Side-chain requirements for a nanobody against a bacterial NifU domain

An exposed protein surface that mixes aromatic, charged and backbone groups poses a problem of chemical matching. A binder must cover the nonpolar parts without crowding them, while offering partners to the polar groups it separates from water. The site considered here is such a surface, on a bacterial NIF system FeS cluster assembly NifU N-terminal domain-containing protein, and the binder is a nanobody. All structures and effects on binding are computed rather than measured, reflecting how a predictive model judges the interface.

The target sequence is: MKYSPDVIDHVQHPRNVGSLPVDGIDVGTGLVESPEHGVVTRLQIKVDSATGIINEARFKTFGCGFAIASSSIVTEWIKGQTLNKALAIKPADIEKALDLSSSKRHCSVLAEDAVKAAIADYRKKRG

The starting nanobody is: EVQLLESGGGEVQPGGSLRLSCAASGFTIHSAFMGWYRQAPGKQREWVSWIDIDGSTDYAESVKGRFTISRDNAKNTLYLQMSSLRAEDTAVYYCAKLVYSGDGTGSLHWGQGTLVTVKP

Folding the sequences together gives this model.
Amino acid sequence: MKYSPDVIDHVQHPRNVGSLPVDGIDVGTGLVESPEHGVVTRLQIKVDSATGIINEARFKTFGCGFAIASSSIVTEWIKGQTLNKALAIKPADIEKALDLSSSKRHCSVLAEDAVKAAIADYRKKRG
Amino acid sequence: EVQLLESGGGEVQPGGSLRLSCAASGFTIHSAFMGWYRQAPGKQREWVSWIDIDGSTDYAESVKGRFTISRDNAKNTLYLQMSSLRAEDTAVYYCAKLVYSGDGTGSLHWGQGTLVTVKP
Repeated sequence: MKYSPDVIDHVQHPRNVGSLPVDGIDVGTGLVESPEHGVVTRLQIKVDSATGIINEARFKTFGCGFAIASSSIVTEWIKGQTLNKALAIKPADIEKALDLSSSKRHCSVLAEDAVKAAIADYRKKRG
Repeated sequence: EVQLLESGGGEVQPGGSLRLSCAASGFTIHSAFMGWYRQAPGKQREWVSWIDIDGSTDYAESVKGRFTISRDNAKNTLYLQMSSLRAEDTAVYYCAKLVYSGDGTGSLHWGQGTLVTVKP
């Protein structure tokens, strides 16, 4: 299987791998799974409550390199963005940026789901 | 060759405890991202817990506070300590290792599983 240069870069040098404290009111955590593929991603955001801007993003992915690359690039995109801008990211955006085949769509969908879950968790904590 | 052999399953009463083991060979467990999955009859396999190479862990919400993943690097063995067991924990439990193939894609290598039955 041939990888694009961007996939290779994000698999070998993933950005934003790690954790944020789950008990912070300014931290949203999304933990999502693709059961048929055995892929699990935890994605966390830290939000500046005064501006609504995502200041930090961290993730861990268990399962496949395409999911790692998808989470790596999406966490780079959402830093510095509002929650609504981050929610606007679609799997097709990730697929285009990483030149992913349609057979890898479950990886980009999982990354989108992780962002959505993290934002939902943050909003619940603030509500 | 990567091999994973689970053991420690059995029958237990509700509220009881079991410790599952996963003996690893063909690689060094402290340098691997490892996890536990389970599959109840008629259901999809679901993730239970992971431990990363840095020792950090996480858990599915349904088991958080009741299960603990750990490893013993000297024995090259992964563990899942289960406590406060419930009927819904009945499943075949699988150890898994993240493996990168030559094309750079990751995939999971599975053990054969060990059955845990929580009696009503």

Numbering is sequential along each chain and follows no antibody scheme. In the starting model, binder F33, Y37, W50, A96, L98 and L108 gather around target F62, which lies on a strand. Binder D52 and D54 form salt bridges with target K60, binder D58 pairs with target R42, and CDR3 extends to target Y3, F66 and I68. Each design is compared with the parent sequence, meaning the best one so far, and all edits are to the binder.

If the nanobody is edited by A96I, at the base of CDR3, it is predicted to bind far less strongly. Alanine rests against target F62, whereas the isoleucine design cannot be placed reliably on the target. A branched side chain is probably too bulky here, and the edit is dropped.

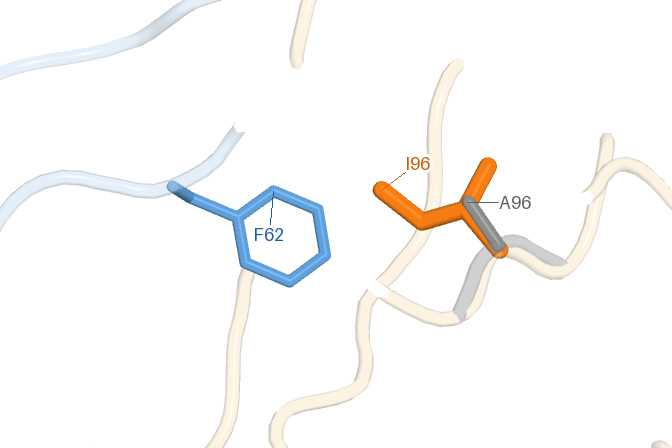
A96I is laid onto the parent pose beside target F62, with the old side chain gray, the new one orange and the target blue. Here and below, any dashes link polar atoms that lie close in one sampled model; the text goes by what most predictions agree on, which may be fewer bonds.

In our computational screen, F33L, D103M and S107H together are predicted to weaken binding greatly. In the parent sequence, F33 of CDR1 lies against target F62, while in CDR3 D103 grazes target M1 and Y3 and S107 shares a backbone hydrogen bond with target G63. No dependable arrangement emerges for this design, so the loss cannot be assigned to any one edit.

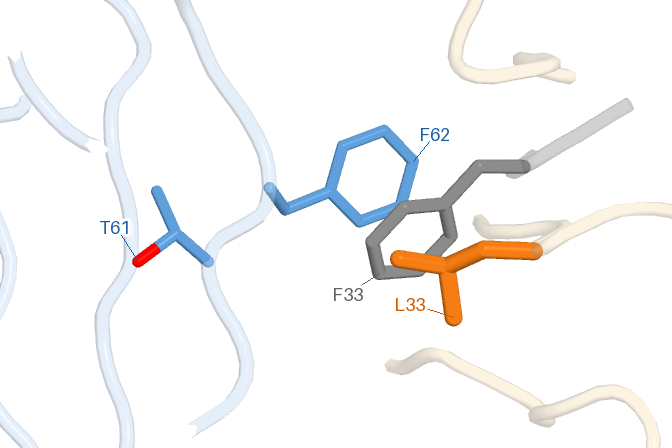
F33L is shown with target T61 and F62.

Owing to G35S in CDR1, W50E in CDR2 and L108F in CDR3, the modelled complex weakens sharply. Beforehand, G35 just reaches target F62, L108 covers target F62 and G63, and W50 spans target V40, R42, K60 and F62. Exchanging that broad indole for a carboxylate is plausibly costly, but the edits are confounded and their new contacts uncertain.

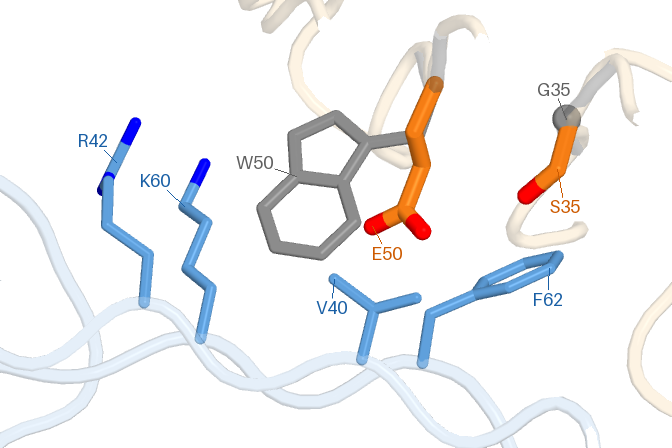
W50E and G35S are laid onto the parent pose with target V40, R42, K60 and F62.

When introduced alone, F33H impairs predicted binding. The contact between phenylalanine and target F62 gives way to an ill-defined binding mode. Histidine is aromatic but smaller and more polar, which suggests that a ring alone is insufficient. The starting nanobody remains the parent sequence.

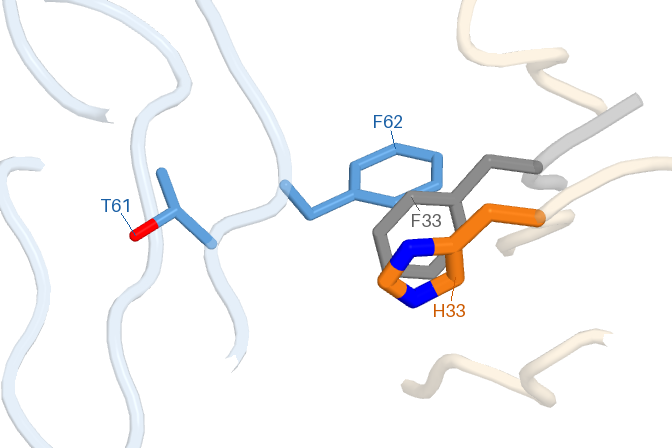
F33H appears beside target T61 and F62.

If CDR3 is edited by Y100L, the nanobody is expected to bind far more strongly. Tyrosine leans on target I68, in a helix, whereas leucine finds no lasting partner on the target, so the contacts do not explain the gain. This design becomes the parent sequence.

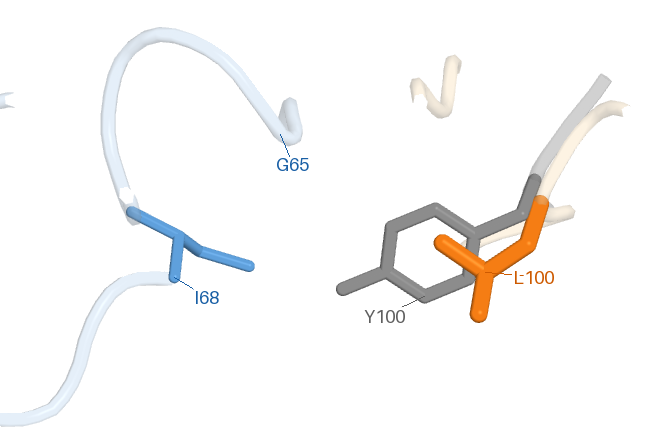
Y100L is shown with target G65 and I68.

In the screen, L108F on its own is predicted to weaken binding severely. Leucine fits against target F62 and G63, and with phenylalanine the nanobody has no well-defined position. The larger, stiffer side chain may fit poorly among its present CDR3 neighbours, and the edit is set aside.

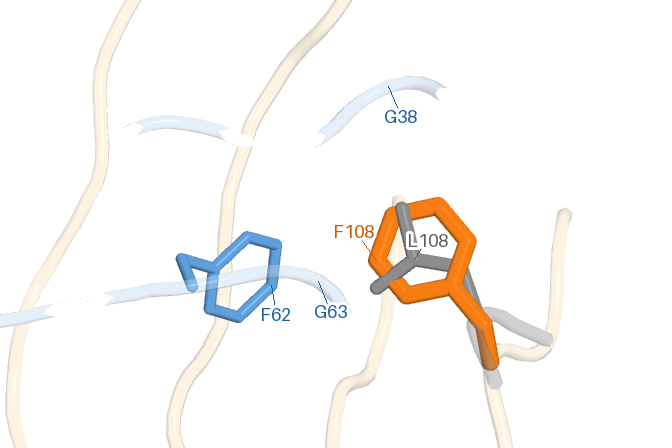
L108F is laid onto the parent pose with target G38, F62 and G63.

With K97R, S107R and L108W, all in CDR3, the computed complex becomes much weaker. In the parent sequence, K97 and S107 only brush target F62 and G63 respectively, while L108 sits against both. Every replacement adds bulk, making crowding a reasonable guess, but there is no trustworthy structure to confirm it.

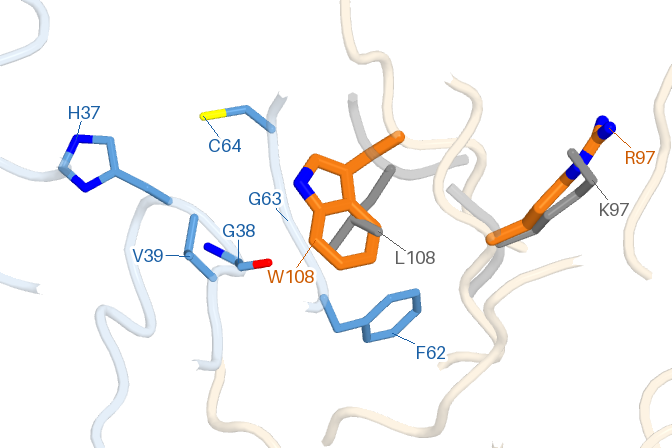
L108W and K97R are shown with target H37, G38, V39, F62, G63 and C64.

When introduced together into CDR3, L98Q, L100Y and L108F improve predicted binding. Where L98 simply lay against target F62 and G63, glutamine keeps the F62 contact and hydrogen bonds to the backbone of target T61 and G63. The restored Y100 bonds to the backbone of target V11, and F108 reaches target G38 as well as F62 and G63. Binder G104 also gains a backbone hydrogen bond with target G65. Since Y100 and F108 each fared worse than leucine earlier, glutamine may seat the loop in a way that suits them, although its share is not isolated. All three edits are carried forward.

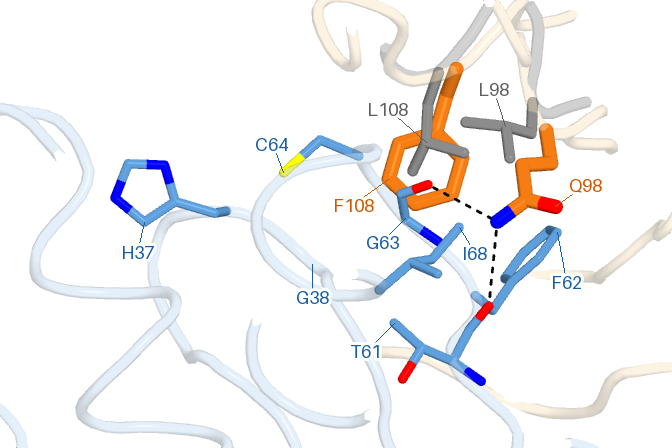
L98Q and L108F are shown with target H37, G38, T61, F62, G63, C64 and I68.

If this new parent sequence is edited by Q98V, it is predicted to bind much less strongly. Valine has no amide with which to bond to the backbone of target T61 and G63, and the design finds no convincing placement. Position 98 appears to need both reach and a polar tip in this version of the loop.

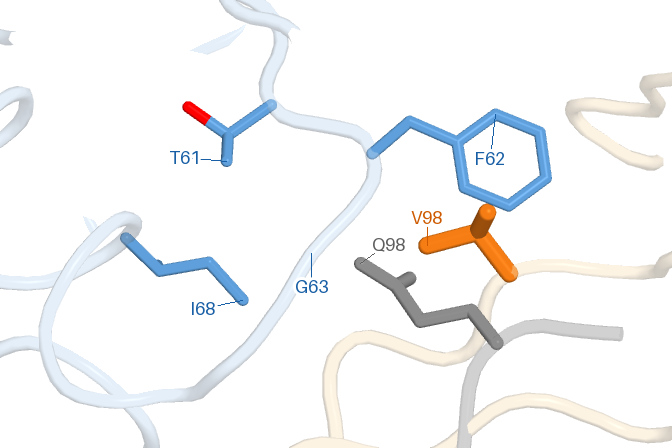
Q98V appears with target T61, F62, G63 and I68.

In our screen, S56R in CDR2, with D103E and G104A in CDR3, is predicted to weaken binding greatly. Serine's hydrogen bond to target K60 is replaced by a positive charge near that lysine, which is probably repulsive. E103 keeps contact with target Y3 and adds a backbone hydrogen bond to it, but A104 merely grazes that tyrosine and loses the bond to target G65. Binder T105 also leaves target Y3 and F66, and binder G102 loses its bond to target Q12. These possible costs cannot be separated.

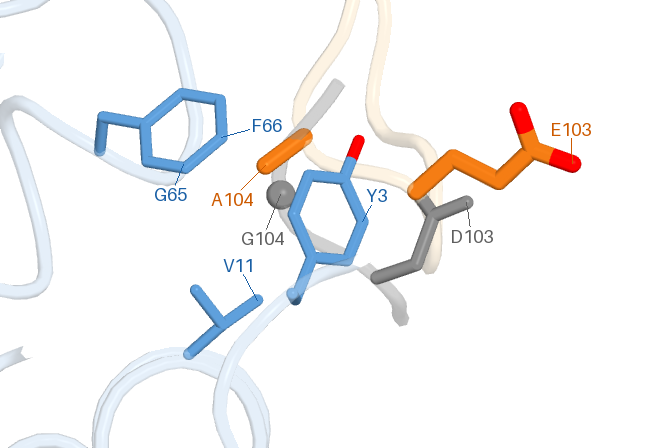
G104A and D103E are shown with target Y3, V11, G65 and F66.

Owing to V99S in CDR3, the modelled complex weakens sharply. Valine only skims target G63, and serine makes no persistent contact. Elsewhere, binder W47, Y100 and G102 lose hydrogen bonds to target E33, V11 and Q12 respectively, although CDR2 gains some contact with target L31 and R42. Valine may therefore act indirectly, by supporting the shape of the loop, and it is retained.

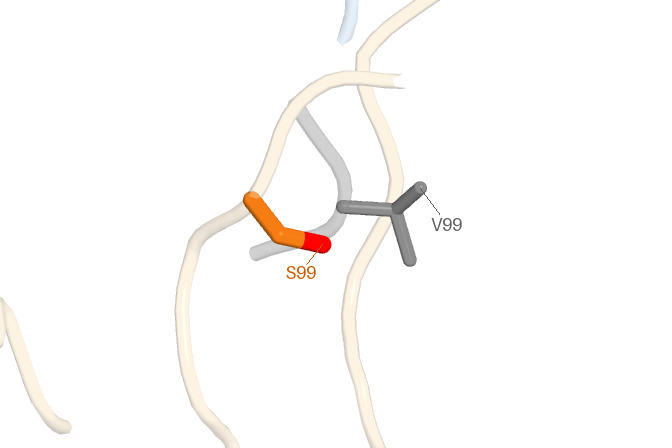
V99S is shown with no target residue near enough to be drawn.

When introduced into CDR3, G104P improves predicted binding. Proline preserves glycine's backbone hydrogen bond with target G65 and settles against target Y3, G65 and F66. The added nonpolar contact, perhaps with a stiffer loop, seems to outweigh the loss of binder G102's bond to target Q12 and binder D103's contact with target Y3. This design becomes the parent sequence.

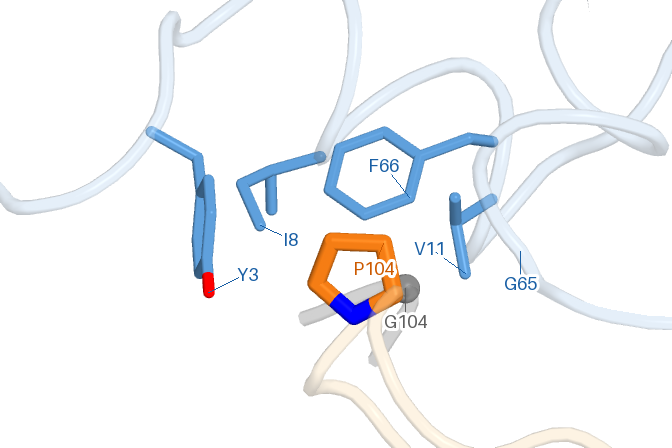
G104P is shown with target Y3, I8, V11, G65 and F66.

If the same loop is edited by G102A, the nanobody is expected to bind about as strongly. Either residue lies at the fringe of target I8 and Q12, where a methyl group is apparently tolerated. Binder S107 gains contact with target G63, while binder Y100 loses its bond to target V11, and binder T105 and F108 draw away from target Y3 and G38 respectively. The parent sequence keeps its glycine.

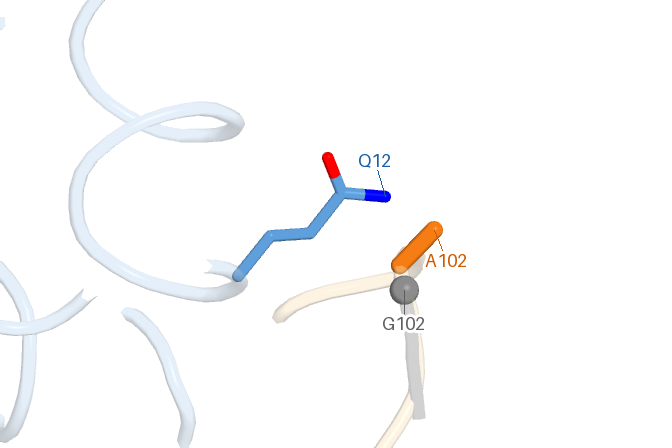
G102A appears beside target Q12.

In the screen, F33Q and M34V in CDR1, with G106A in CDR3, are predicted to weaken binding severely. Q33 still meets target F62 but lacks the contact that phenylalanine now makes with target K60, while positions 34 and 106 remain marginal. Despite some gains elsewhere, binder A96 leaves target F62, and binder Q98 and Y100 lose their bonds to target T61 and V11. A preference for phenylalanine at 33 would agree with F33H, though the other edits may contribute.

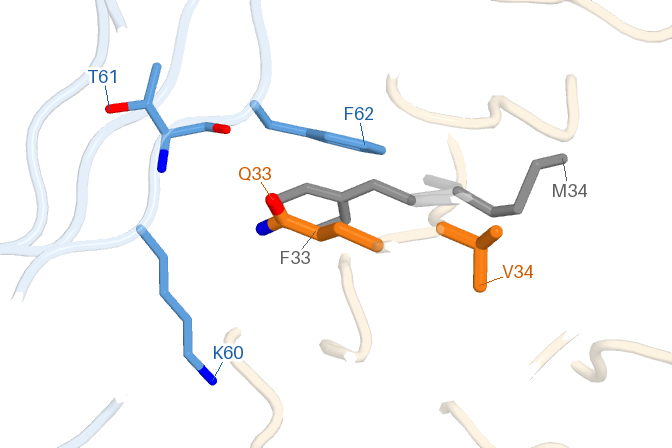
F33Q and M34V are shown with target K60, T61 and F62.

As a result of A96M, T105F and F108I in CDR3, the computed complex becomes far weaker. M96 stays against target F62, so a flexible larger residue can at least be placed there. F105 meets target M1 and Y3 where threonine met Y3 and F66, and I108 keeps target G63 but gives up G38 and F62. Binder Y100 and P104 also lose their hydrogen bonds to the target. Poorer coverage of the target's aromatic rings is a possible cause, though no edit is isolated.

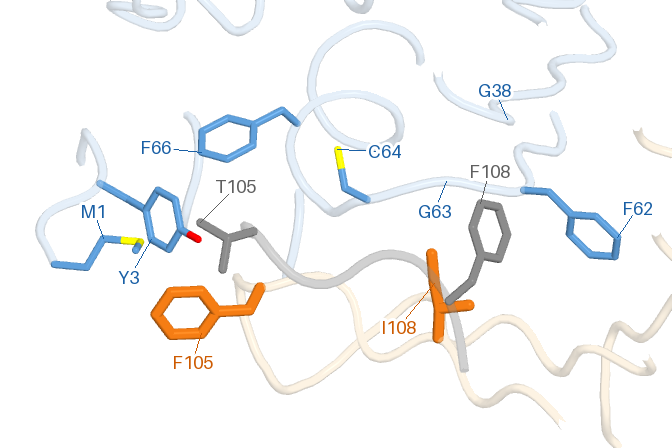
T105F and F108I are shown with target M1, Y3, G38, F62, G63, C64 and F66.

When introduced alone, W50E greatly impairs predicted binding. Tryptophan lies across target V40, R42, K60 and F62, whereas the glutamate design has no reliable binding geometry. Although an acid might seem suited to the nearby arginine and lysine, this part of the sheet appears to need a broad, largely nonpolar cover.

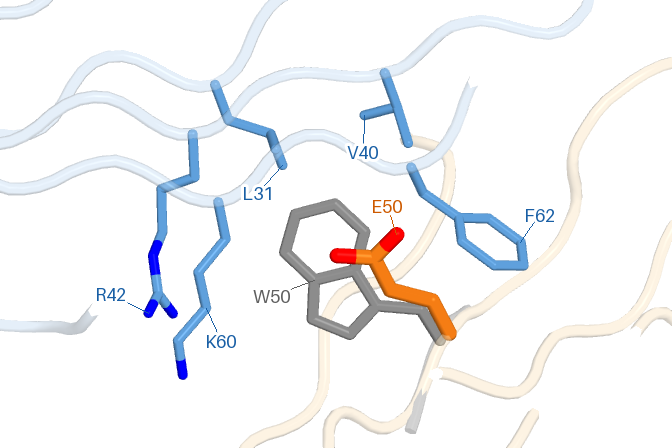
W50E appears with target L31, V40, R42, K60 and F62.

If the parent sequence is edited by F33M, D58Y and Y100F, one in each CDR, it is predicted to bind less strongly. M33 keeps target F62 but loses K60. Y58 trades the salt bridge with target R42 for packing against it and a hydrogen bond to target K60, while F100, lacking a hydroxyl, no longer bonds to target V11. Binder W50 shifts from target R42 to T61, and binder A96 and F108 lose target F62 and G38 respectively. Any of these changes could contribute, and the edits are dropped.

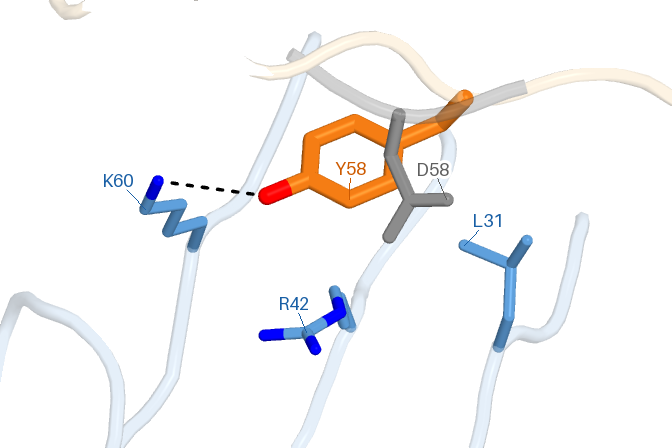
D58Y is shown with target L31, R42 and K60.

The best design overall thus carries L98Q, G104P and L108F, with position 100 returned to tyrosine. Its interface is modelled with confidence, and it is predicted to bind far more strongly than the starting nanobody.

Its sequence is: EVQLLESGGGEVQPGGSLRLSCAASGFTIHSAFMGWYRQAPGKQREWVSWIDIDGSTDYAESVKGRFTISRDNAKNTLYLQMSSLRAEDTAVYYCAKQVYSGDPTGSFHWGQGTLVTVKP

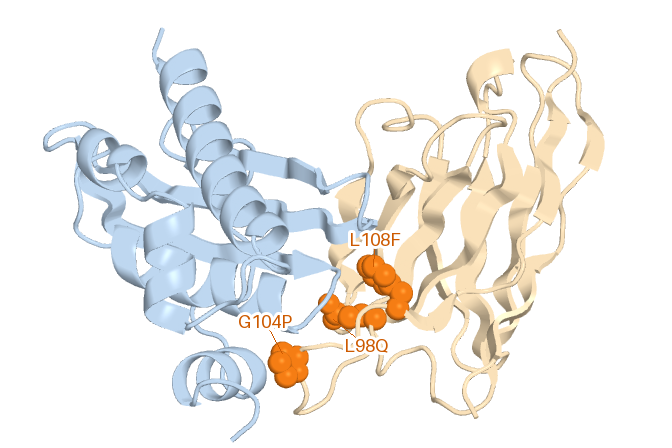
The whole final complex is shown with the target pale blue, the binder pale orange and the side chains that differ from the start as orange spheres.

Against this target, the predictions favor an aromatic enclosure of target F62, built from binder F33, Y37, W50 and F108 together with a small A96, and flanked by binder W47 on target L31 and V40. Phenylalanine at 108 is favored only in the company of Q98 and Y100, whose polar tips engage the target's backbone. Proline suits position 104, where it joins T105 against target Y3 and F66, and valine is preferred to serine at 99 despite making little contact. The best design also keeps acids at 52, 54 and 58 opposite target K60 and R42, although none is tested alone. The predictions argue against branched bulk at 96, an acid at 50, a polar replacement at 33 and a short nonpolar side chain at 98, and, more tentatively, against a positive charge beside target K60.